# Reading a minibinder interface on a RelE/ParE family protein

The starting design is an 89-residue helical minibinder that rests mainly on its third and fourth helices. Its target is a plasmid stabilization system protein of the RelE/ParE family from Enterocloster asparagiformis, possibly just one domain of it.

Target sequence: MFKLDYAPRAMDDLARMKDFITSRHGADVAQKSLRRITTSARRLERFPEEGPSLAGLINISTDYRYLYVRPNYLFYRIEGNCVKIVRVLNEKQDIYNILFGLSTVTDEDPI

Starting design: MPTKKEKEENKKKLKIAAEIFKEIVEDEKDRDELLNLFKKYLEMKGENDQLVSKYTHQMVQLVARVAEDFNWSEKETDKLFDKIAEVAK

Here is the predicted structure of the unmutated complex.
């Protein structure tokens, strides 16, 4: 079974998502949305290959994989026996620039 | 292309999986569908990463639906996932 690890930026992504959903739809909806993401992520401990390679989708050499948990994308890498959740981004965000361009949160993004 | 040895190993894995699914998954149609997806996963393992991801995701979705339909605990659901992952090794 793979070890699941959330990068600091992914934790920040989840916190911002929780705050946004709470302000618009309340805490119960926010908790449900977070649980859907964390439940999907936990399944990667057993099935790290569940998410397709991002390289096939965007024609860029990358070791990222993704899962779509509507309306969000969960981006991760497989590092040895570890699944590292790198980002959790909404489908309407500028995902390409966030992952491969400019950092919008911190300079410590592993990309 | 799986070798003759890999095909024989996959047949053994499918037999073990069928017994696990019969024990844990109540509905026969769900068992048959899950076993068919596991067969496809085994056939594509090491051959086509995109299809491996597709069949893996479909298995995960099917188990999640079964767990909801039969009101499984998270622990019961994880137990089936653990067994599938172990057989697939």
């Amino acid at each position: 079974m793979f070890k699941l690890d959330y990068a600091p930026r992914a934790m920040d992504d989840l916190a911002r998502m929780k705050d946004f959903i709470t302000s618009r739809h309340g805490a119960d909806v926010a908790q449900k949305s977070l649980r859907r993401i964390t439940t999907s992520a936990r399944r990667l401990e057993r099935f790290p290959e569940e998410g397709p390679s991002l390289a096939g989708l965007i024609n860029i050499s990358t070791d990222y994989r993704y899962l779509y948990v509507r309306p969000n994308y969960l981006f991760y890498r497989i590092e040895g026996n570890c699944v590292k959740i790198v980002r959790v981004l909404n489908e309407k965000q500028d995902i390409y620039n966030i992952l491969f361009g400019l950092s919008t949160v911190t300079d410590e993004d592993p990309i | 292309m799986p070798t003759k040895k890999e095909k024989e190993e996959n047949k053994k894995k499918l037999k073990i999986a069928a017994e696990i699914f019969k024990e844990i998954v109540e509905d026969e149609k769900d068992r048959d569908e899950l076993l068919n997806l596991f067969k496809k996963y085994l056939e594509m393992k090491g051959e086509n990463d995109q299809l491996v991801s597709k069949y893996t995701h479909q298995m995960v979705q099917l188990v999640a639906r079964v767990a909801e339909d039969f009101n499984w605990s998270e622990k019961e659901t994880d137990k089936l996932f653990d067994k599938i992952a172990e057989v697939a090794k």

Binder helix 3 lies along a target loop that includes Phe47, Glu49, Glu50, Gly51 and Pro52. Helix 4 also reaches Phe47 and faces a target helix carrying Arg42, Arg43 and Arg46. From helix 2, the binder's Tyr41 hydrogen-bonds to target Glu49.

Every structure and outcome here comes from computation, not from a laboratory measurement. Each mutant changes one binder residue in the working design, meaning the best design so far.

1. What happens when Ala17 goes to Met? This helix 1 alanine has no lasting contact with the target. Prediction: binding is about the same. Methionine makes no steady contact either, and the starting design remains the working design.

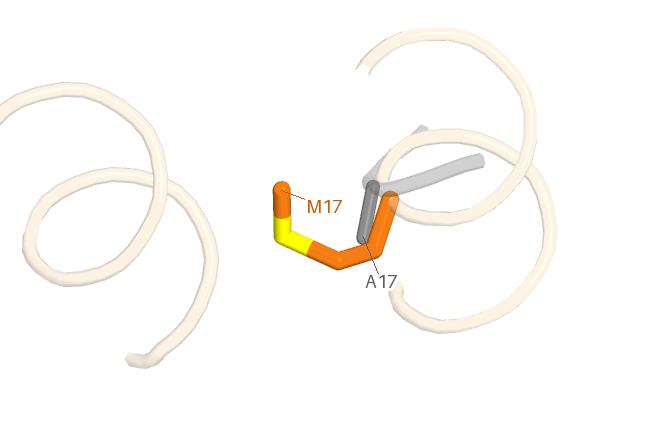
Ala17 to Met, with no target residue near enough to draw; close-ups show the old side chain in gray, the new one in orange and target residues in blue. In every panel, a dashed line is a polar contact in that particular model; the discussion ignores those that don't recur across predictions.

2. What does Phe81 to Gln do? The helix 4 ring packs against target Arg43 and Phe47. Prediction: the mutant is a poorer predicted binder. Glutamine keeps only the Phe47 contact, and binder Asp78 loses its salt bridge to target Arg42. A polar amide probably covers this patch less well than a broad nonpolar ring.

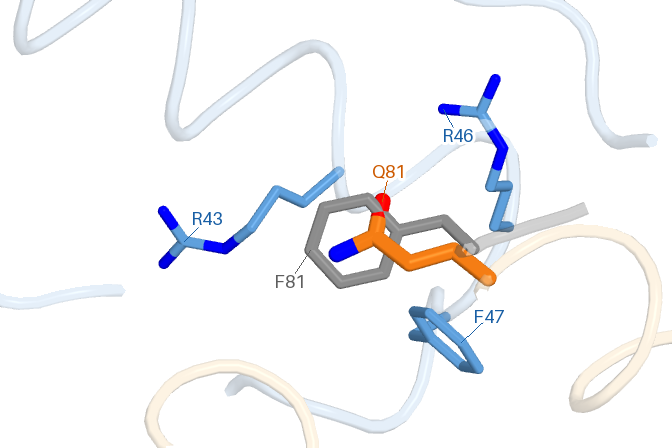
Phe81 to Gln, with target Arg43, Arg46 and Phe47.

3. How does Ser53 to Ala fare? This helix 3 serine hydrogen-bonds to the backbone of target Glu49 and Gly51 and rests against Pro52. Prediction: a large predicted loss. The binder no longer has a reliable placement on the target. Alanine lacks only the hydroxyl, which suggests that those hydrogen bonds anchor the helix.

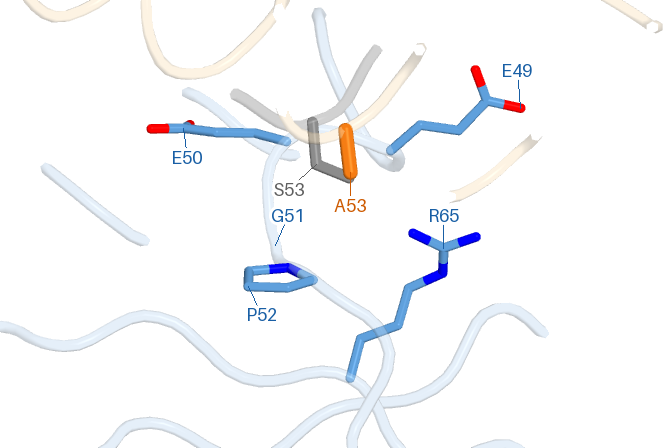
Ser53 to Ala, with target Glu49, Glu50, Gly51, Pro52 and Arg65.

4. And Asp82 to Ala? On helix 4, the aspartate lies against target Arg46 and forms a salt bridge with it. Prediction: the mutant is predicted to bind far worse. No convincing complex emerges, probably because a methyl group cannot balance the arginine's positive charge.

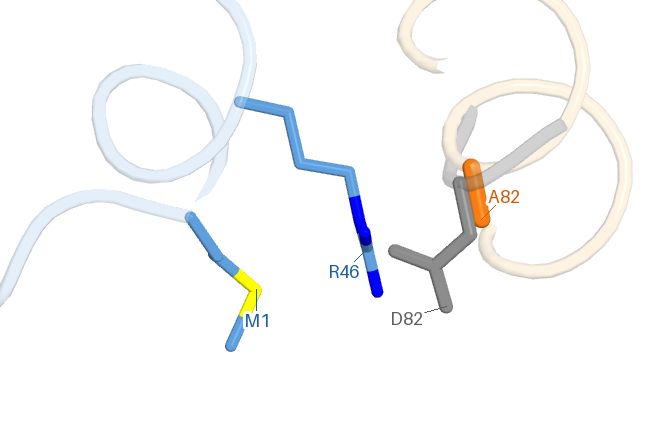
Asp82 to Ala, with target Met1 and Arg46.

5. What comes of Glu74 to Gln? This helix 4 glutamate touches target Arg42 and pairs with its charge. Prediction: the mutation is expected to reduce affinity sharply. Glutamine holds no steady contact, and the bridge from binder Asp78 to Arg42 goes too. The two side chains are nearly the same shape, so the missing charge is the likely cause.

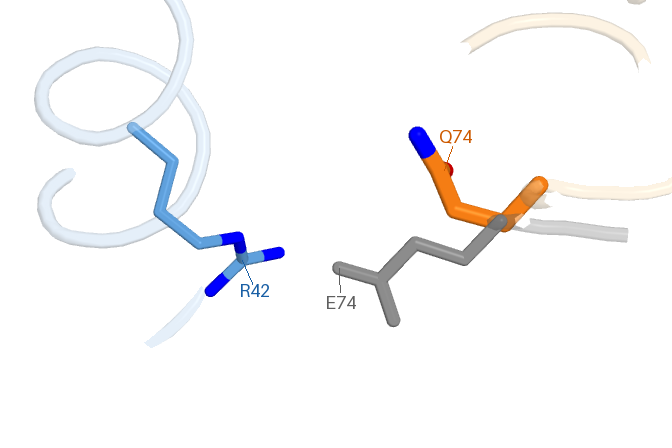
Glu74 to Gln, with target Arg42.

6. How about Asp78 to Glu? Also on helix 4, Asp78 makes a salt bridge to target Arg42 and leans on Arg46. Prediction: a predicted loss. Glutamate only grazes those arginines, and binder Val60 loses contact with target Phe47. The charge is unchanged, so the extra carbon seems to put it in a less useful place.

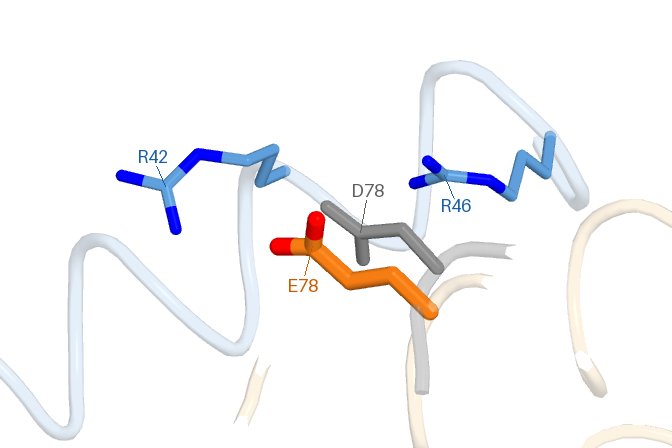
Asp78 to Glu, with target Arg42 and Arg46.

7. What follows from Thr56 to Tyr? The helix 3 threonine sits against target Phe47 and Glu50. Prediction: this is a much poorer predicted binder. The model cannot settle on a bound arrangement, plausibly because the ring is too large for the space threonine fills.

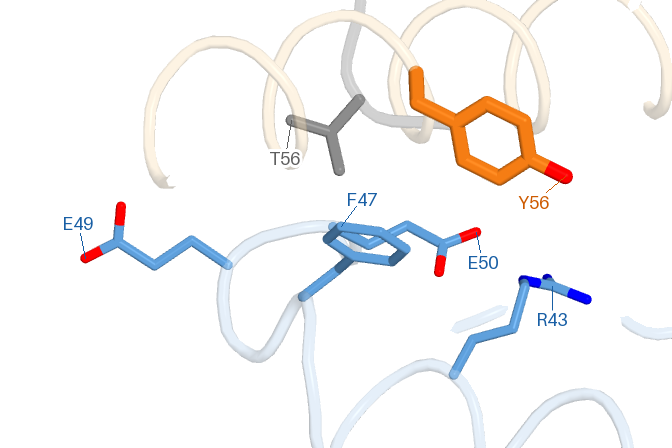
Thr56 to Tyr, with target Arg43, Phe47, Glu49 and Glu50.

8. What does Val60 to Ile change? One turn further along helix 3, valine touches target Arg43, Phe47 and Glu50. Prediction: predicted binding falls steeply. Isoleucine keeps the same neighbors, but binder Glu74 and Asp78 lose their bridges to Arg42, and Phe81 parts from Arg43. The added carbon may lever helix 4 away from the target.

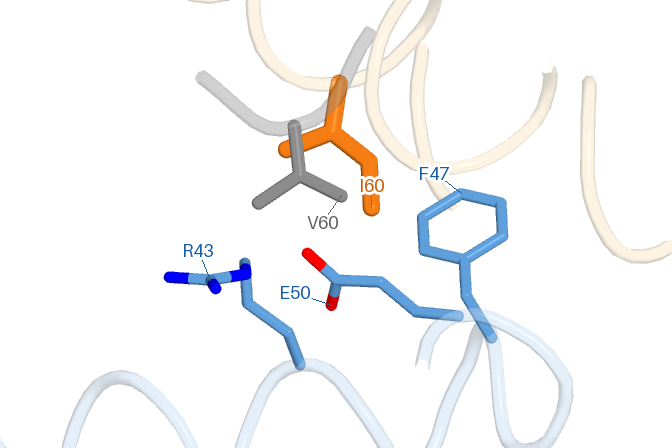
Val60 to Ile, with target Arg43, Phe47 and Glu50.

9. Where does Glu74 to Asp lead? The glutamate is the one paired with target Arg42. Prediction: the mutant is predicted to bind worse. Aspartate forms a salt bridge with target Arg35 instead. Keeping the charge costs less than glutamine did, but the shorter side chain apparently reaches Arg42 poorly.

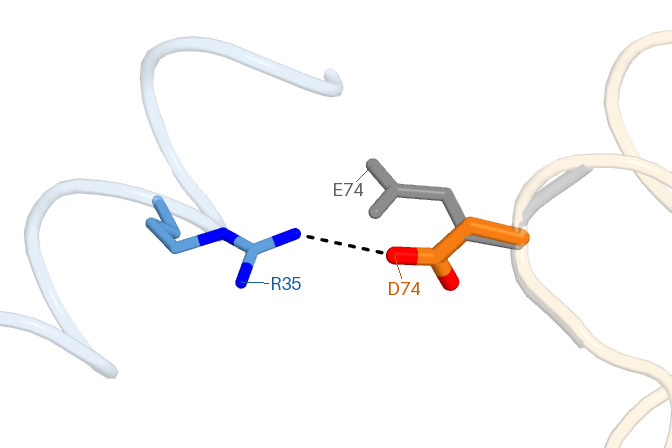
Glu74 to Asp, with the old binder laid onto the new pose and target Arg35 drawn.

10. What about Ser53 to Asn? The binder's serine bonds to the target backbone at Glu49 and Gly51, beside Pro52. Prediction: a large loss in predicted affinity. The docking becomes uncertain, even though asparagine can form hydrogen bonds. Together with alanine, this suggests that the site needs both serine's hydroxyl and its small size.

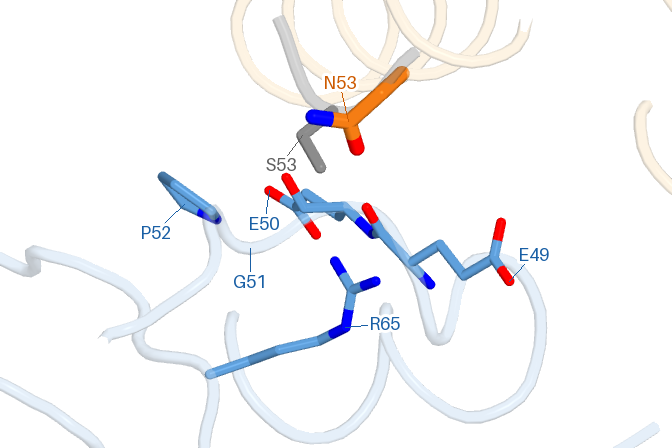
Ser53 to Asn, with target Glu49, Glu50, Gly51, Pro52 and Arg65.

11. What is the effect of Ile24 to Tyr? This helix 1 isoleucine makes no steady contact with the target. Prediction: the mutant is predicted to bind better and becomes the working design. Tyrosine also stays off the target, and binder Val60 loses its contact with Arg43. The contacts do not explain the gain.

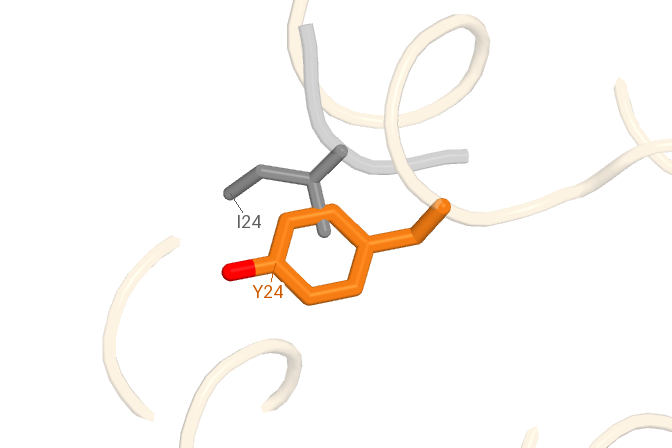
Ile24 to Tyr, with no target residue near enough to draw.

12. How does Ala85 to Leu turn out? Near the end of helix 4, the alanine touches target Phe47. Prediction: there is no clear change in predicted binding. Leucine reaches Arg46 as well as Phe47, binder Glu74 gains packing against Arg42, and Asp78 gains a bridge to Arg46. There seems to be room here, but added contacts need not bring an advantage, and Ala85 stays.

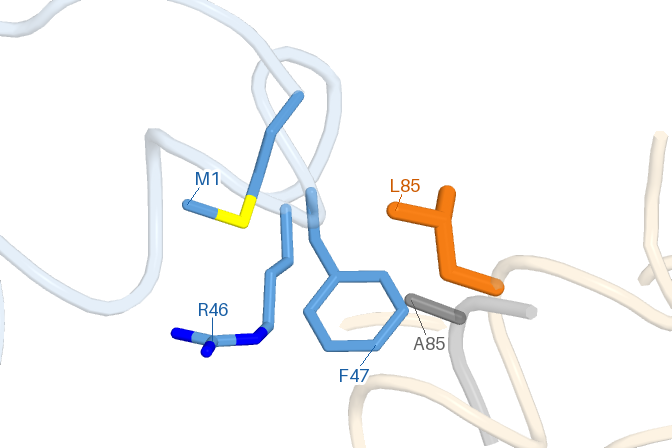
Ala85 to Leu, with target Met1, Arg46 and Phe47.

13. What happens with Asp49 to Tyr? This helix 3 aspartate forms a salt bridge with Arg65, on a target strand. Prediction: it is expected to reduce affinity greatly. Tyrosine rests against the target's own Ser53 instead. The lost charge, the added bulk or both could be responsible.

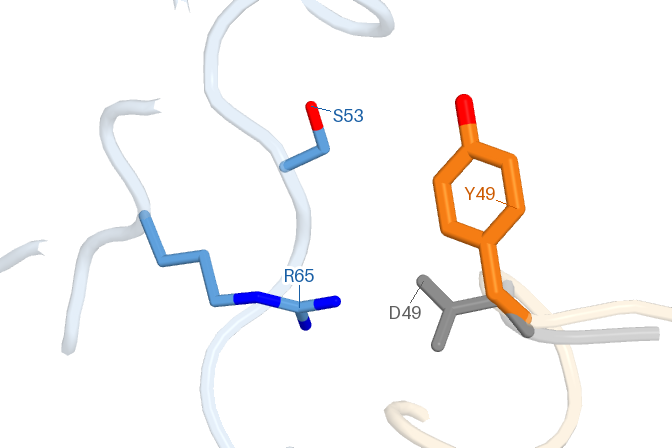
Asp49 to Tyr, with target Ser53 and Arg65.

14. How does Asp82 to Leu compare? The aspartate packs against target Arg46 and pairs with its charge. Prediction: the result is a far poorer predicted binder. As with alanine, no dependable binding mode appears. Leucine is roughly aspartate's shape, so filling the space is probably no substitute for the carboxylate.

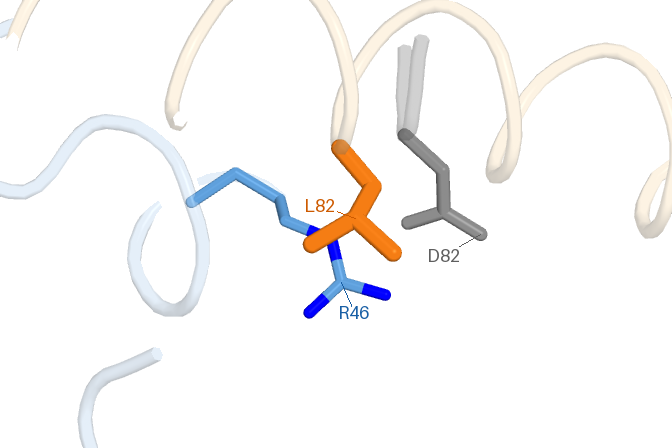
Asp82 to Leu, with target Arg46.

15. What does Asp78 to Lys bring? In the working design, Asp78 bridges to target Arg42. Prediction: a heavy predicted loss. The model is unsure where the binder sits, and a positive charge beside the arginines likely repels them. Given the glutamate result, this position seems to call for an acid, and a short one.

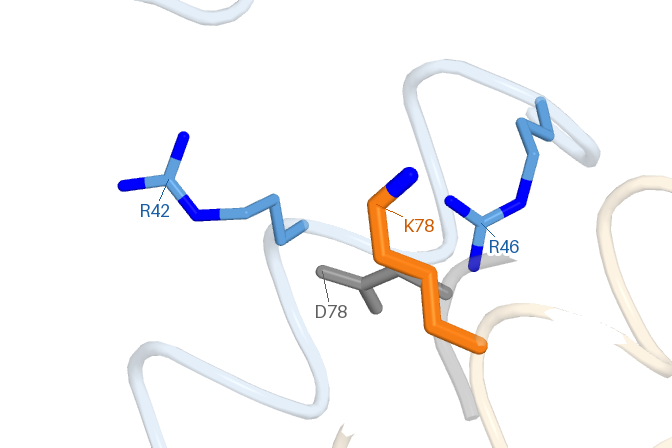
Asp78 to Lys, with target Arg42 and Arg46.

16. And Glu74 to Tyr? The glutamate now forms salt bridges with target Arg35 and Arg42. Prediction: the mutant is predicted to bind much worse. It has no well-defined position on the target. Both neutral replacements have cost more than aspartate, which points to charge as the first requirement and reach as the second.

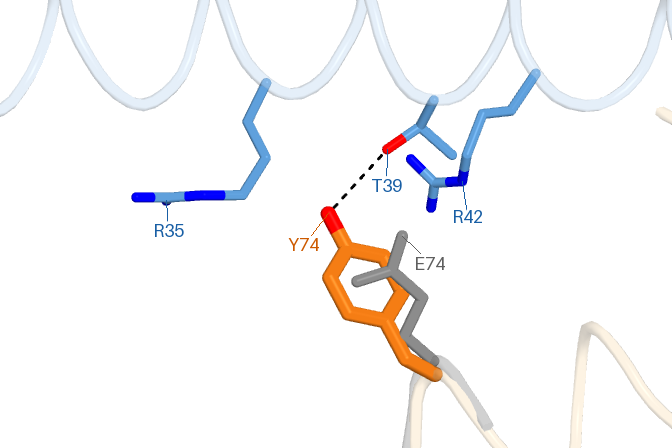
Glu74 to Tyr, with target Arg35, Thr39 and Arg42.

17. What comes of Ala64 to Asp? This helix 3 alanine just brushes target Arg43. Prediction: the mutation is expected to enhance affinity, and it joins Tyr24 in the working design. Asp64 forms a salt bridge with Arg43. Binder Val60 regains its contact with that arginine, Glu74 bridges to it too, and Asp78 gains a bridge to Arg46. The new acid probably helps hold Arg43 where its neighbors can also reach it.

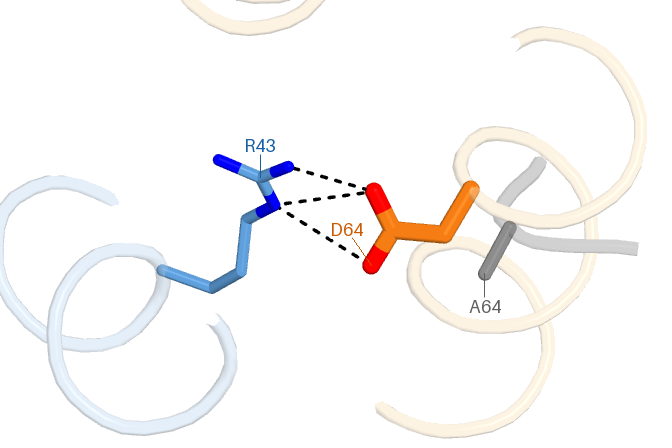
Ala64 to Asp, with target Arg43.

18. What does Lys79 to Glu do? The lysine is on helix 4 but has no lasting target contact. Prediction: predicted binding is essentially unchanged, so Lys79 stays. Glutamate finds no steady partner on the target either, suggesting that extra negative charge helps only where it meets a positive one.

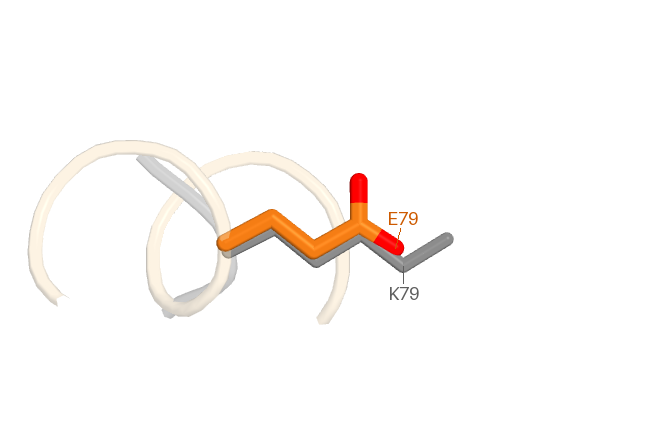
Lys79 to Glu, with no target residue near enough to draw.

19. How does Met44 to Gln fare? This helix 2 methionine has no steady hold on the target. Prediction: it is about an equal predicted binder, and Met44 stays. Glutamine also makes no steady contact. The bridges from binder Glu74 to Arg43 and from Asp78 to Arg46 drop out, so they may be secondary.

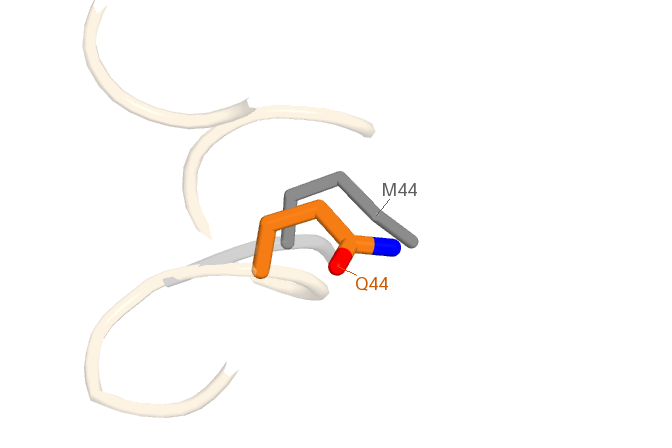
Met44 to Gln, with no target residue near enough to draw.

The best design overall carries Ile24 to Tyr and Ala64 to Asp. It has a confidently modelled interface and is predicted to bind far better than the start.

Final design: MPTKKEKEENKKKLKIAAEIFKEYVEDEKDRDELLNLFKKYLEMKGENDQLVSKYTHQMVQLVDRVAEDFNWSEKETDKLFDKIAEVAK

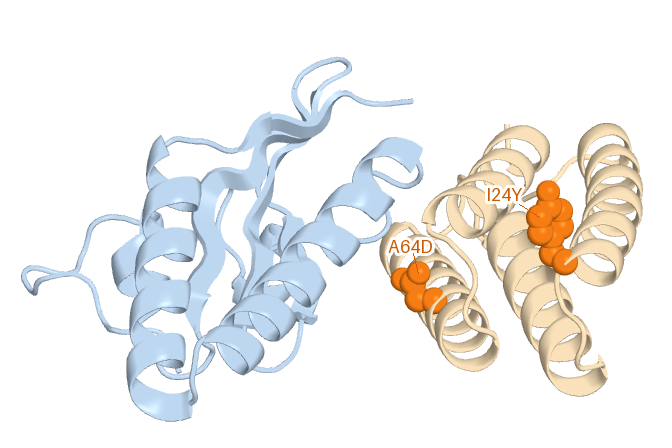
The final complex, with the target in pale blue, the binder in pale orange and the side chains that differ from the start as orange spheres.

## What this target wants

The predictions favor acids placed precisely against the target's Arg42, Arg43 and Arg46. On the binder, that means Asp64, the longer Glu74, the short Asp78, and Asp82. Asp49 is also preferred to tyrosine, although its bridge to target Arg65 is not among the final contacts.

Around target Phe47, they favor a close fit, with an aromatic ring at binder position 81 and compact side chains at Thr56 and Val60. Binder Ile84 and Ala85 complete that patch, and position 85 tolerates leucine. Along the target loop, the binder's Ser53 supplies a small hydroxyl for the backbone, while His57, never varied, hydrogen-bonds to target Glu50. Away from the interface, Tyr24 is favored for reasons that remain unclear.

The changes to avoid, by these predictions, are neutralizing or reversing the interface acids, swapping Asp and Glu at 74 or 78, replacing Ser53 or Phe81, and adding bulk at 56 or 60, where even one extra carbon on Val60 is costly.